Mutations in a minibinder directed at a Spo0A homolog

The target is the stage 0 sporulation protein A homolog from unclassified Clostridia, possibly a single domain of it.

Target sequence: MEPRNVRVLVVDDQGGIRQLLQEILRSEDYDVKLASNGYEALGVIEGFNPHIIVIDMKMPGMNGLEVIREIKSRDIGHGVFIMMTAYGELEIVNEAASLGVKYYINKPFDIGDLLNLIKKIHSPDGSEKLNIS

Starting binder sequence: PTKEERKAKLVRDSLRLDGIRIRVAASFMRQARDDGGRAAEFLRNAQEVLDSLAFNMGRLPESLAQ

Backbone model:
């Protein structure tokens, strides 16, 4: 699938990181939207229907795990999650895995590694099938 | 690709991403200068981007050392 047809949502409360990821992903021709918190993310998901959701675990208010639970509970959005976690968050990673989250990246991270992971998810040889309607 | 070609691509990709980081940080710094009411927000954003740059530069020699 060509990058220009891949919709990516980035959810992070750090404004600098959000803007940086937007610029980098747009330079790779992805269609990118941003959310600064979990509540905003839920609204964006319904309207944007992202193929890939890059979501920070640690956010004030509704954290990344709570967003994932809410998406599953409401049966909205069928995008593939990439969870950004910190070292030592094994219990949270285990909970996310029980909800079907397969992709994780530890902060601080090499943005090149994030790009490679996104490419793996939408490539024809990838292990994930994008839900395109 | 040869070993040298793979290494050259890694350097090019890393420099391109660092260039984007520098551009984004500079944009936040200009916004901080131009909007004093939001300067702290813009400087915090710039710092987050510069921290990403510093992290990546600290790793570059190791990734090239192979």
């Amino acid at each position: 699938m060509e990058p220009r047809n891949v919709r990516v949502l980035v959810v992070d409360d750090q404004g600098g990181i959000r803007q940086l990821l937007q610029e980098i992903l747009r330079s790779e021709d992805y269609d990118v939207k941003l959310a600064s918190n979990g509540y905003e993310a839920l609204g964006v998901i319904e309207g944007f229907n992202p193929h890939i959701i890059v979501i920070d675990m640690k956010m004030p208010g509704m954290n990344g795990l709570e967003v994932i639970r809410e998406i599953k509970s409401r049966d909205i959005g069928h995008g593939v999650f990439i969870m950004m976690t910190a070292y030592g968050e094994l219990e949270i990673v285990n909970e996310a895995a029980s909800l079907g989250v397969k992709y994780y990246i530890n902060k601080p991270f090499d943005i090149g590694d994030l790009l490679n992971l996104i490419k793996k998810i939408h490539s024809p040889d990838g292990s994930e099938k994008l839900n395109i309607s | 690709p040869t070993k040298e070609e793979r290494k050259a691509k890694l350097v090019r990709d890393s420099l391109r991403l660092d260039g984007i980081r520098i551009r984004v940080a500079a944009s936040f710094m200009r916004q901080a200068r131009d909007d004093g009411g939001r300067a702290a927000e813009f400087l915090r954003n710039a710092q987050e981007v510069l921290d990403s740059l510093a992290f990546n530069m600290g790793r570059l020699p190791e990734s090239l050392a192979q």

All structures and binding outcomes described here come from computation, and none has been measured.

The first step changes binder isoleucine 20 to methionine, and predicted binding weakens. Ile20 rests against target Ile24, whereas the variant has no reliable modelled position on the target. A branched, fairly rigid side chain may suit this spot better than a flexible one. The starting design remains the parent sequence, meaning the best design so far.

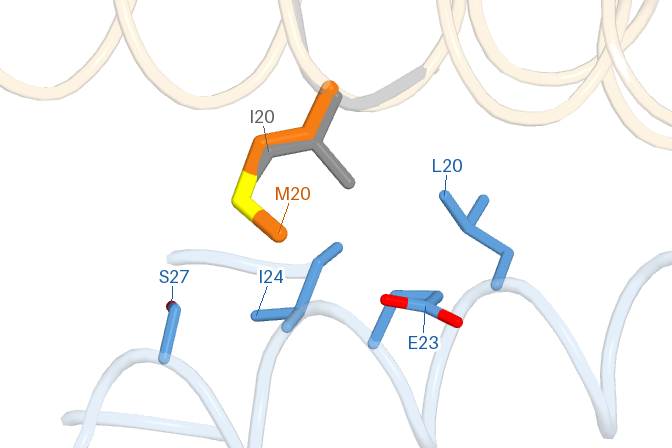
Isoleucine 20 to methionine near target Leu20, Glu23 and Ile24, with the old side chain gray, the new one orange and target residues blue. Here and below, any dashes link polar atoms that lie close in one sampled model; the text follows the consensus of the predictions, so the two can differ.

The glutamate 48 to lysine variant is predicted to associate far less readily than the parent sequence. Glu48 lies against target Gln14, Gly16 and Ile17 and hydrogen bonds to the Gly16 backbone. Lysine cannot accept a hydrogen bond, which may explain why the complex becomes uncertain. The mutation is dropped.

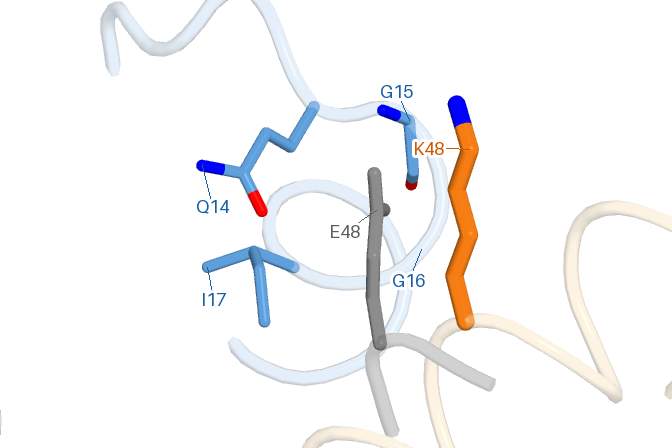
Glutamate 48 to lysine near target Gln14, Gly16 and Ile17.

With arginine 21 to glutamine and arginine 23 to methionine, the computed interaction loses much of its strength. In the unchanged parent, Arg21 touches target Leu20 and Arg23 forms a salt bridge with target Glu23. Methionine cannot keep that charge pair, though the two mutations cannot be judged separately.

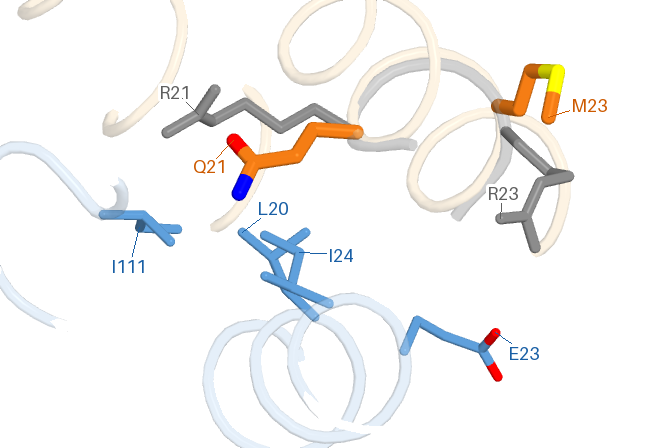
Arginine 21 to glutamine and arginine 23 to methionine, overlaid on the parent pose near target Leu20 and Glu23.

Isoleucine 20 to methionine, now paired with asparagine 45 to aspartate, is a predicted loss for binding and is set aside. Asn45 covers target Gly15 and Gly16 and hydrogen bonds to the Gly16 backbone. Since Met20 is unfavorable alone, this step says little about the aspartate.

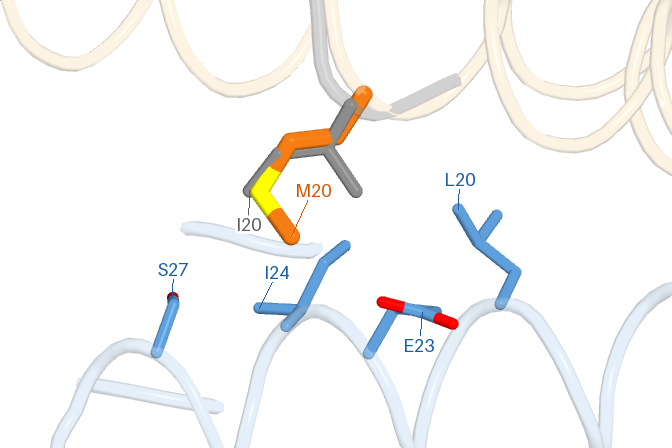
Isoleucine 20 to methionine in the double variant, near target Glu23 and Ile24.

With arginine 23 to glutamine, phenylalanine 28 to alanine and glutamate 48 to leucine in place, the binder is expected to fall far short of the parent sequence. The mutations remove the charge facing target Glu23, the ring over target Gly16 and Gln19, and the polar group beside the Gly16 backbone. Any of these could be responsible, and none is kept.

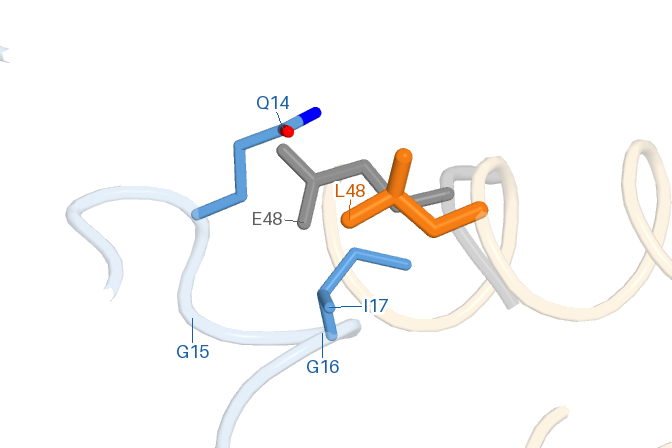
Glutamate 48 to leucine, overlaid on the parent pose near target Gln14, Gly16 and Ile17.

With phenylalanine 28 to lysine alone, modelled binding weakens, and the parent stands. Glycine has no side chain, so target Gly16 leaves an open patch of helix that a flat ring can cover while also touching Gln19. A slender, charged lysine is probably a poor substitute.

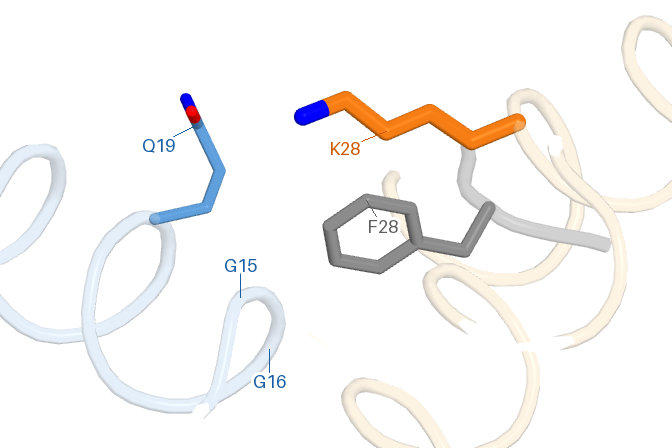
Phenylalanine 28 to lysine, overlaid on the parent pose near target Gly16 and Gln19.

The variant combining asparagine 45 to aspartate and glutamate 48 to aspartate is predicted to associate less readily and is discarded. Both original residues hydrogen bond to the backbone of target Gly16. Shortening residue 48 may put that backbone out of reach, and two nearby carboxylates may repel each other.

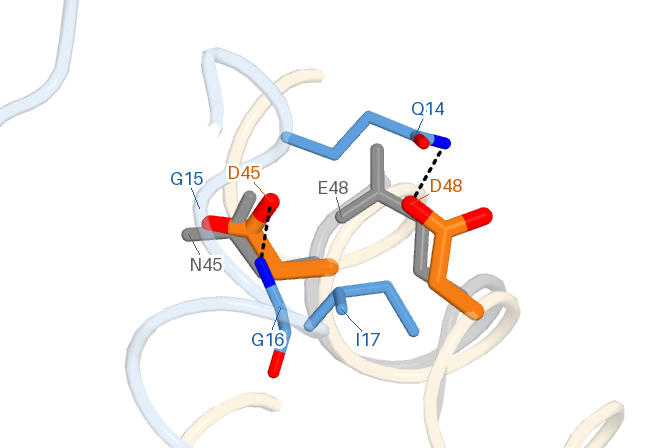
Asparagine 45 to aspartate and glutamate 48 to aspartate near target Gly15 and Gly16.

With serine 52 to leucine and proline 61 to alanine, the computed interaction gains greatly in strength. Ser52 only grazes target Leu20 and Ile111, while Leu52 settles against target Phe109 and Ile111. Binder Leu17 also reaches Ile111, and binder Asn56 engages the target's Phe109 backbone and Asp110. Residue 61 has no lasting contact in either form, so filling a hydrophobic gap is the likelier cause, although an effect of alanine on the binder's helix is possible. This variant becomes the parent sequence.

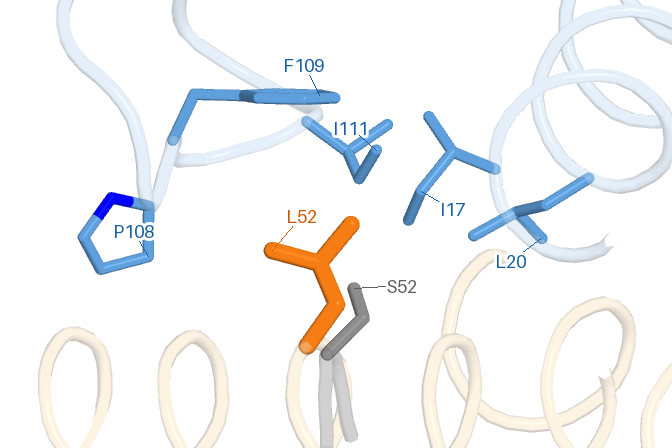
Serine 52 to leucine near target Leu20, Phe109 and Ile111.

Arginine 16 to leucine with valine 49 to histidine is a large predicted loss, and neither is retained. Arg16 hydrogen bonds to target Ser27 and pairs with target Glu28, which leucine cannot do. Val49 fits against target Gly16 and Leu20, where a larger polar ring may be hard to accommodate.

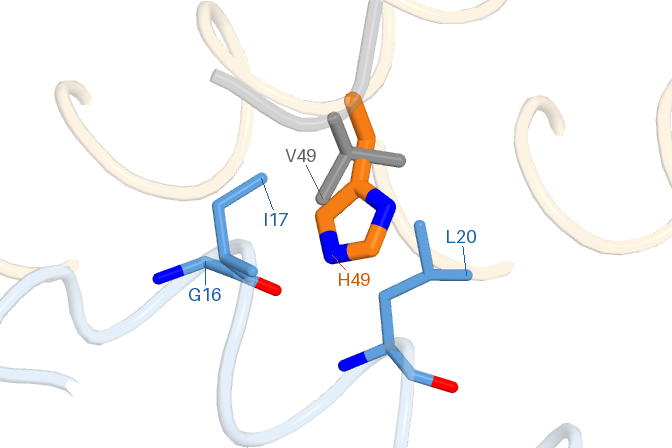
Valine 49 to histidine, overlaid on the parent pose near target Gly16 and Leu20.

With leucine 17 to aspartate, asparagine 56 to aspartate and arginine 59 to lysine, the binder is expected to underperform the parent by a wide margin. Leu17 sits among target Ile24, Ile111 and Leu115, where burying a charge should be costly. Asn56 bonds to the target backbone at Phe109 and Ile111, and an aspartate there could be repelled by target Asp110. Lysine keeps the charge with which Arg59 pairs with target Asp113, so it seems the mildest change. All three are dropped.

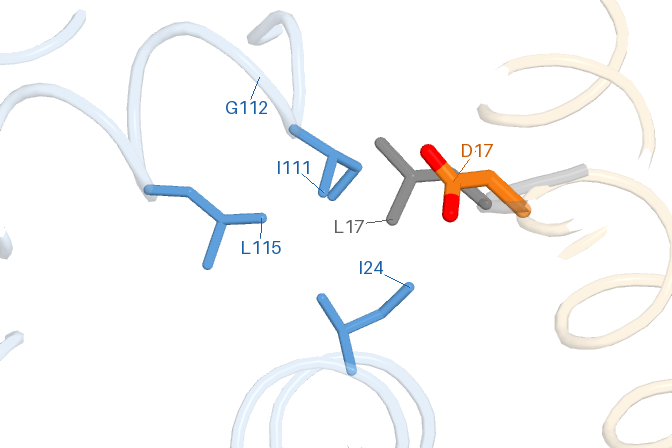
Leucine 17 to aspartate near target Ile24, Ile111 and Leu115.

With glutamate 48 to glutamine and asparagine 56 to serine, predicted binding improves, giving a new parent. Gln48 has the reach of glutamate, keeps the bond to the target's Gly16 backbone and adds one to target Gln14, suggesting that a negative charge is unnecessary here. Ser56 gives up the asparagine's contacts, binder Leu52 shifts from target Phe109 and Ile111 to Ile17, and binder Leu17 leaves Ile111. These mixed changes do not clearly explain the gain.

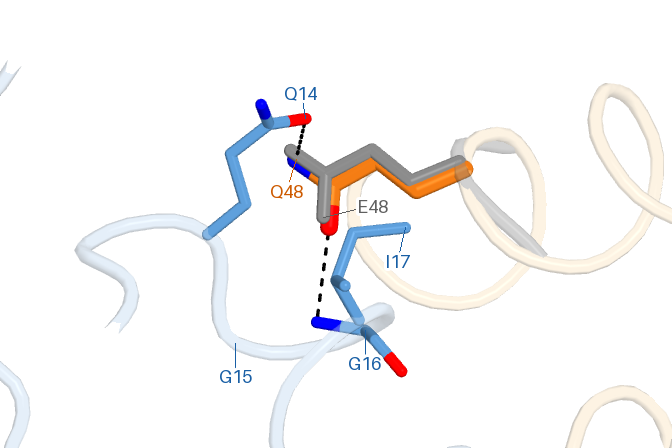
Glutamate 48 to glutamine near target Gln14, Gly16 and Ile17.

The variant with valine 24 to phenylalanine, phenylalanine 28 to valine and phenylalanine 55 to proline is predicted to associate much less readily and is rejected. A ring in place of Val24 may crowd target Leu20 and Glu23, while valine offers less cover for target Gly16. Proline removes the ring lying on target Pro108, Phe109 and Asp110 and may also kink the binder's second helix.

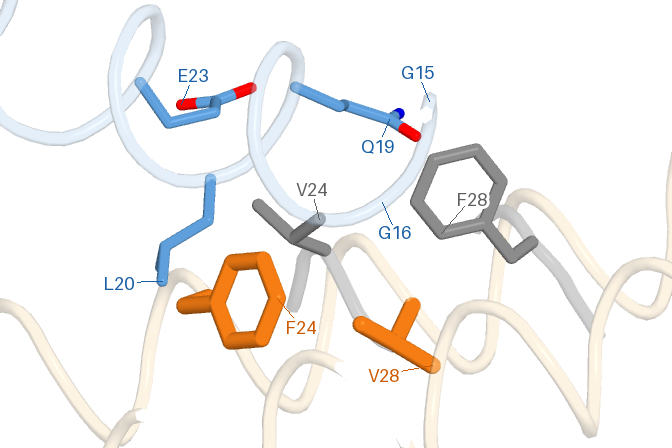
Valine 24 to phenylalanine and phenylalanine 28 to valine near target Gly16, Gln19, Leu20 and Glu23.

With arginine 21 to phenylalanine, the computed interaction gains strength, and the mutation is carried forward. Arginine touches only target Leu20, but the ring spans Leu20, Ile24 and Ile111, a hydrophobic cluster that plausibly prefers an uncharged partner. Binder Leu17 regains target Ile111, and binder Leu52 returns from target Ile17 to Phe109.

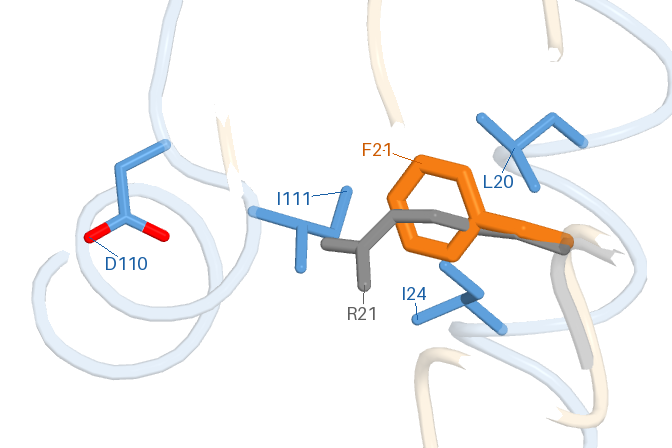
Arginine 21 to phenylalanine near target Leu20, Ile24 and Ile111.

Aspartate 13 to glutamate makes no appreciable difference to predicted binding and is not adopted. Neither side chain holds a contact with the target, and the charge is unchanged.

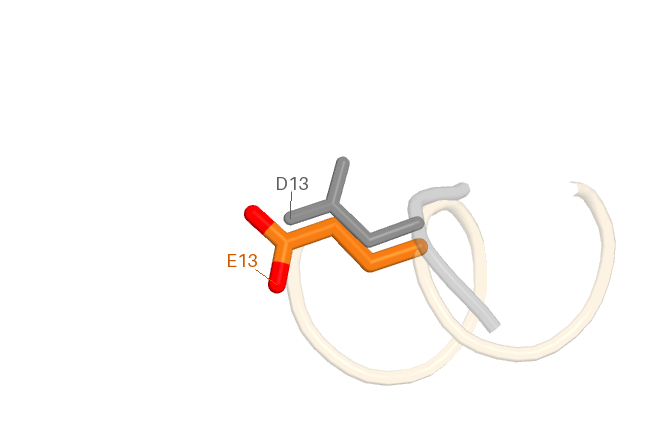
Aspartate 13 to glutamate, with no target residue close enough to draw.

With valine 24 to isoleucine and phenylalanine 28 to valine, the binder is expected to do far worse than the parent, which stays in place. Val24 fits among target Gln19, Leu20 and Glu23, where even slight extra bulk might matter. Losing the ring over target Gly16 may also contribute, as every replacement of Phe28 so far accompanies a predicted loss.

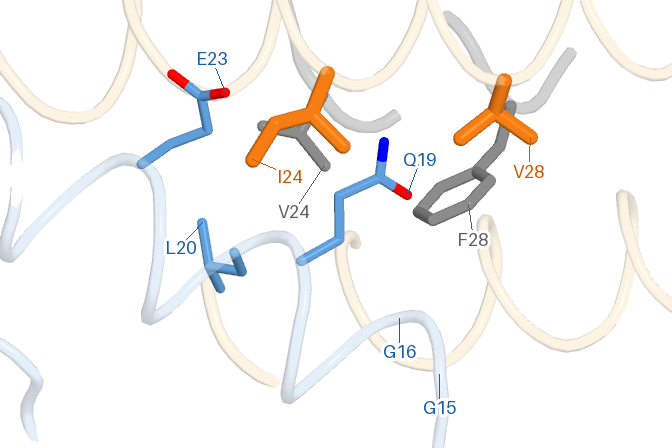
Valine 24 to isoleucine and phenylalanine 28 to valine near target Gly16, Gln19, Leu20 and Glu23.

With phenylalanine 21 to histidine and glutamine 48 to glutamate, modelled binding holds about steady, and the parent is retained. His21 keeps target Leu20 and Ile111 but loses Ile24. Glu48 bonds to the target's Gly16 backbone and to Gln14, so the Gln14 bond is not peculiar to glutamine. Binder Leu52 gains target Pro108, and binder Ser56 bonds to target Asp110. Both mutations seem tolerated, although their effects could cancel.

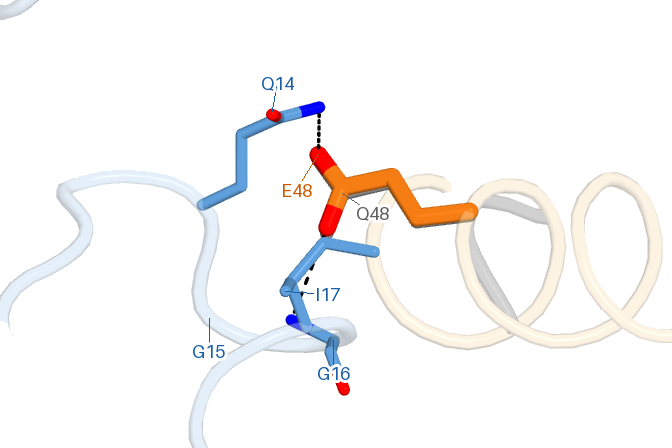
Glutamine 48 to glutamate near target Gln14, Gly16 and Ile17.

The variant with aspartate 18 to phenylalanine, phenylalanine 42 to tyrosine and serine 56 to asparagine is predicted to associate more readily and becomes the parent. Residues 18 and 42 have no persistent target contact before or after. Ser56 just brushes target Asp110 and Ile111, whereas Asn56 lies against both and hydrogen bonds to the backbone of Phe109 and Ile111. Binder Arg59 gains a salt bridge to target Asp110 and binder Leu52 reaches Pro108, while binder Leu17 loses Ile111. The amide's fit to this loop is a plausible cause, but it is not isolated, and an earlier gain came with its removal.

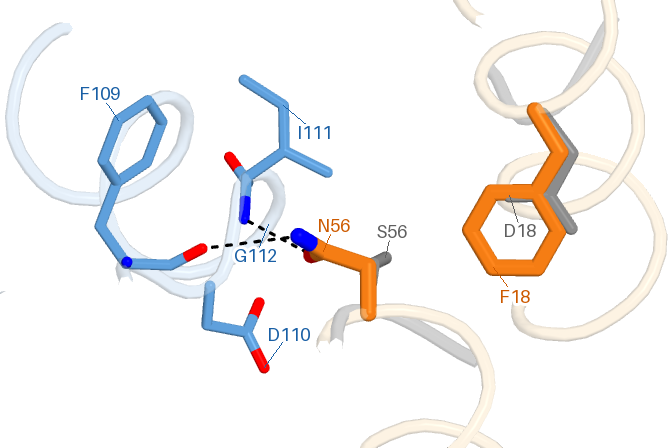
Serine 56 to asparagine and aspartate 18 to phenylalanine, with target Phe109, Asp110 and Ile111.

With arginine 59 to isoleucine, the computed interaction keeps roughly its strength, and the parent is unchanged. Salt bridges to target Asp110 and Asp113 give way to a glancing contact with Asp110. Such charge pairs may contribute little when water competes for them.

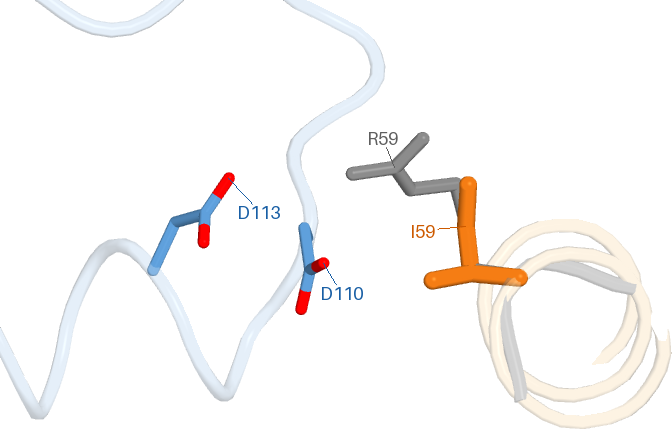
Arginine 59 to isoleucine near target Asp110 and Asp113.

Phenylalanine 21 to tyrosine with valine 49 to lysine is a large predicted loss and is not kept. Tyrosine brings a hydroxyl toward target Leu20, Ile24 and Ile111, and lysine puts a long, charged chain where valine meets target Gly16 and Leu20. Position 21 appears to tolerate polar histidine, so the lysine is the stronger suspect.

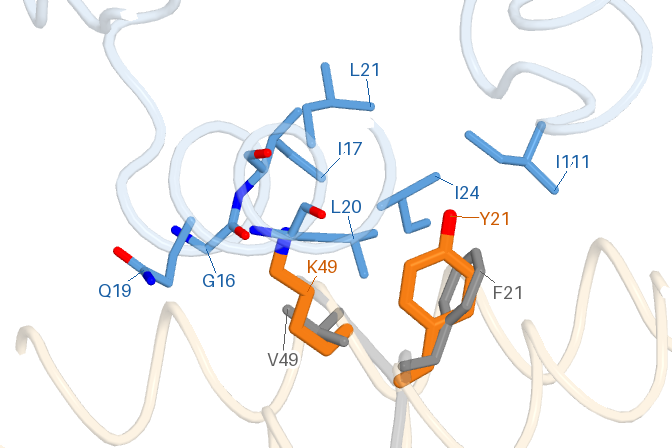
Phenylalanine 21 to tyrosine and valine 49 to lysine, overlaid on the parent pose near target Gly16, Leu20, Ile24 and Ile111.

The best design carries Phe18, Phe21, Tyr42, Gln48, Leu52 and Ala61, with the original Asn56 restored. It has a confidently modelled interface and is predicted to bind far better than the starting design.

Final binder sequence: PTKEERKAKLVRDSLRLFGIFIRVAASFMRQARDDGGRAAEYLRNAQQVLDLLAFNMGRLAESLAQ

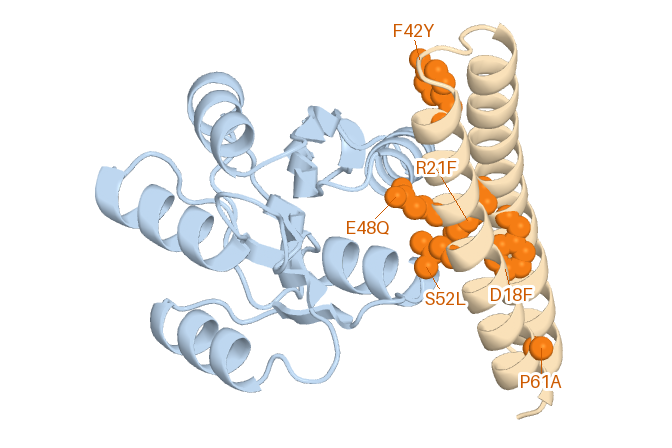
The final complex, with the target pale blue, the binder pale orange and side chains that differ from the start as orange spheres.

The predictions favor a binder that covers the target's hydrophobic surface at Leu20, Ile24, Pro108, Phe109, Ile111 and Leu115 with nonpolar side chains: Leu17, Ile20, Phe21, Leu52 and Phe55. Around target Gly16 and Leu20 they favor a ring at binder position 28 and compact valines at 24 and 49. Polar groups suit the exposed target backbone, with Asn45 and either glutamine or glutamate at 48 beside Gly16, and probably Asn56 beside the Phe109 loop. Binder Arg16 pairs with target Glu28, and both it and Arg23 are best retained, although neither is tested alone, while Arg59 appears dispensable. The predictions disfavor methionine at binder position 20 and lysine at 28 or 48. On the weaker evidence of combined mutations, they also disfavor charge at 17 or 49, extra bulk at 24 or 49, and proline at 55.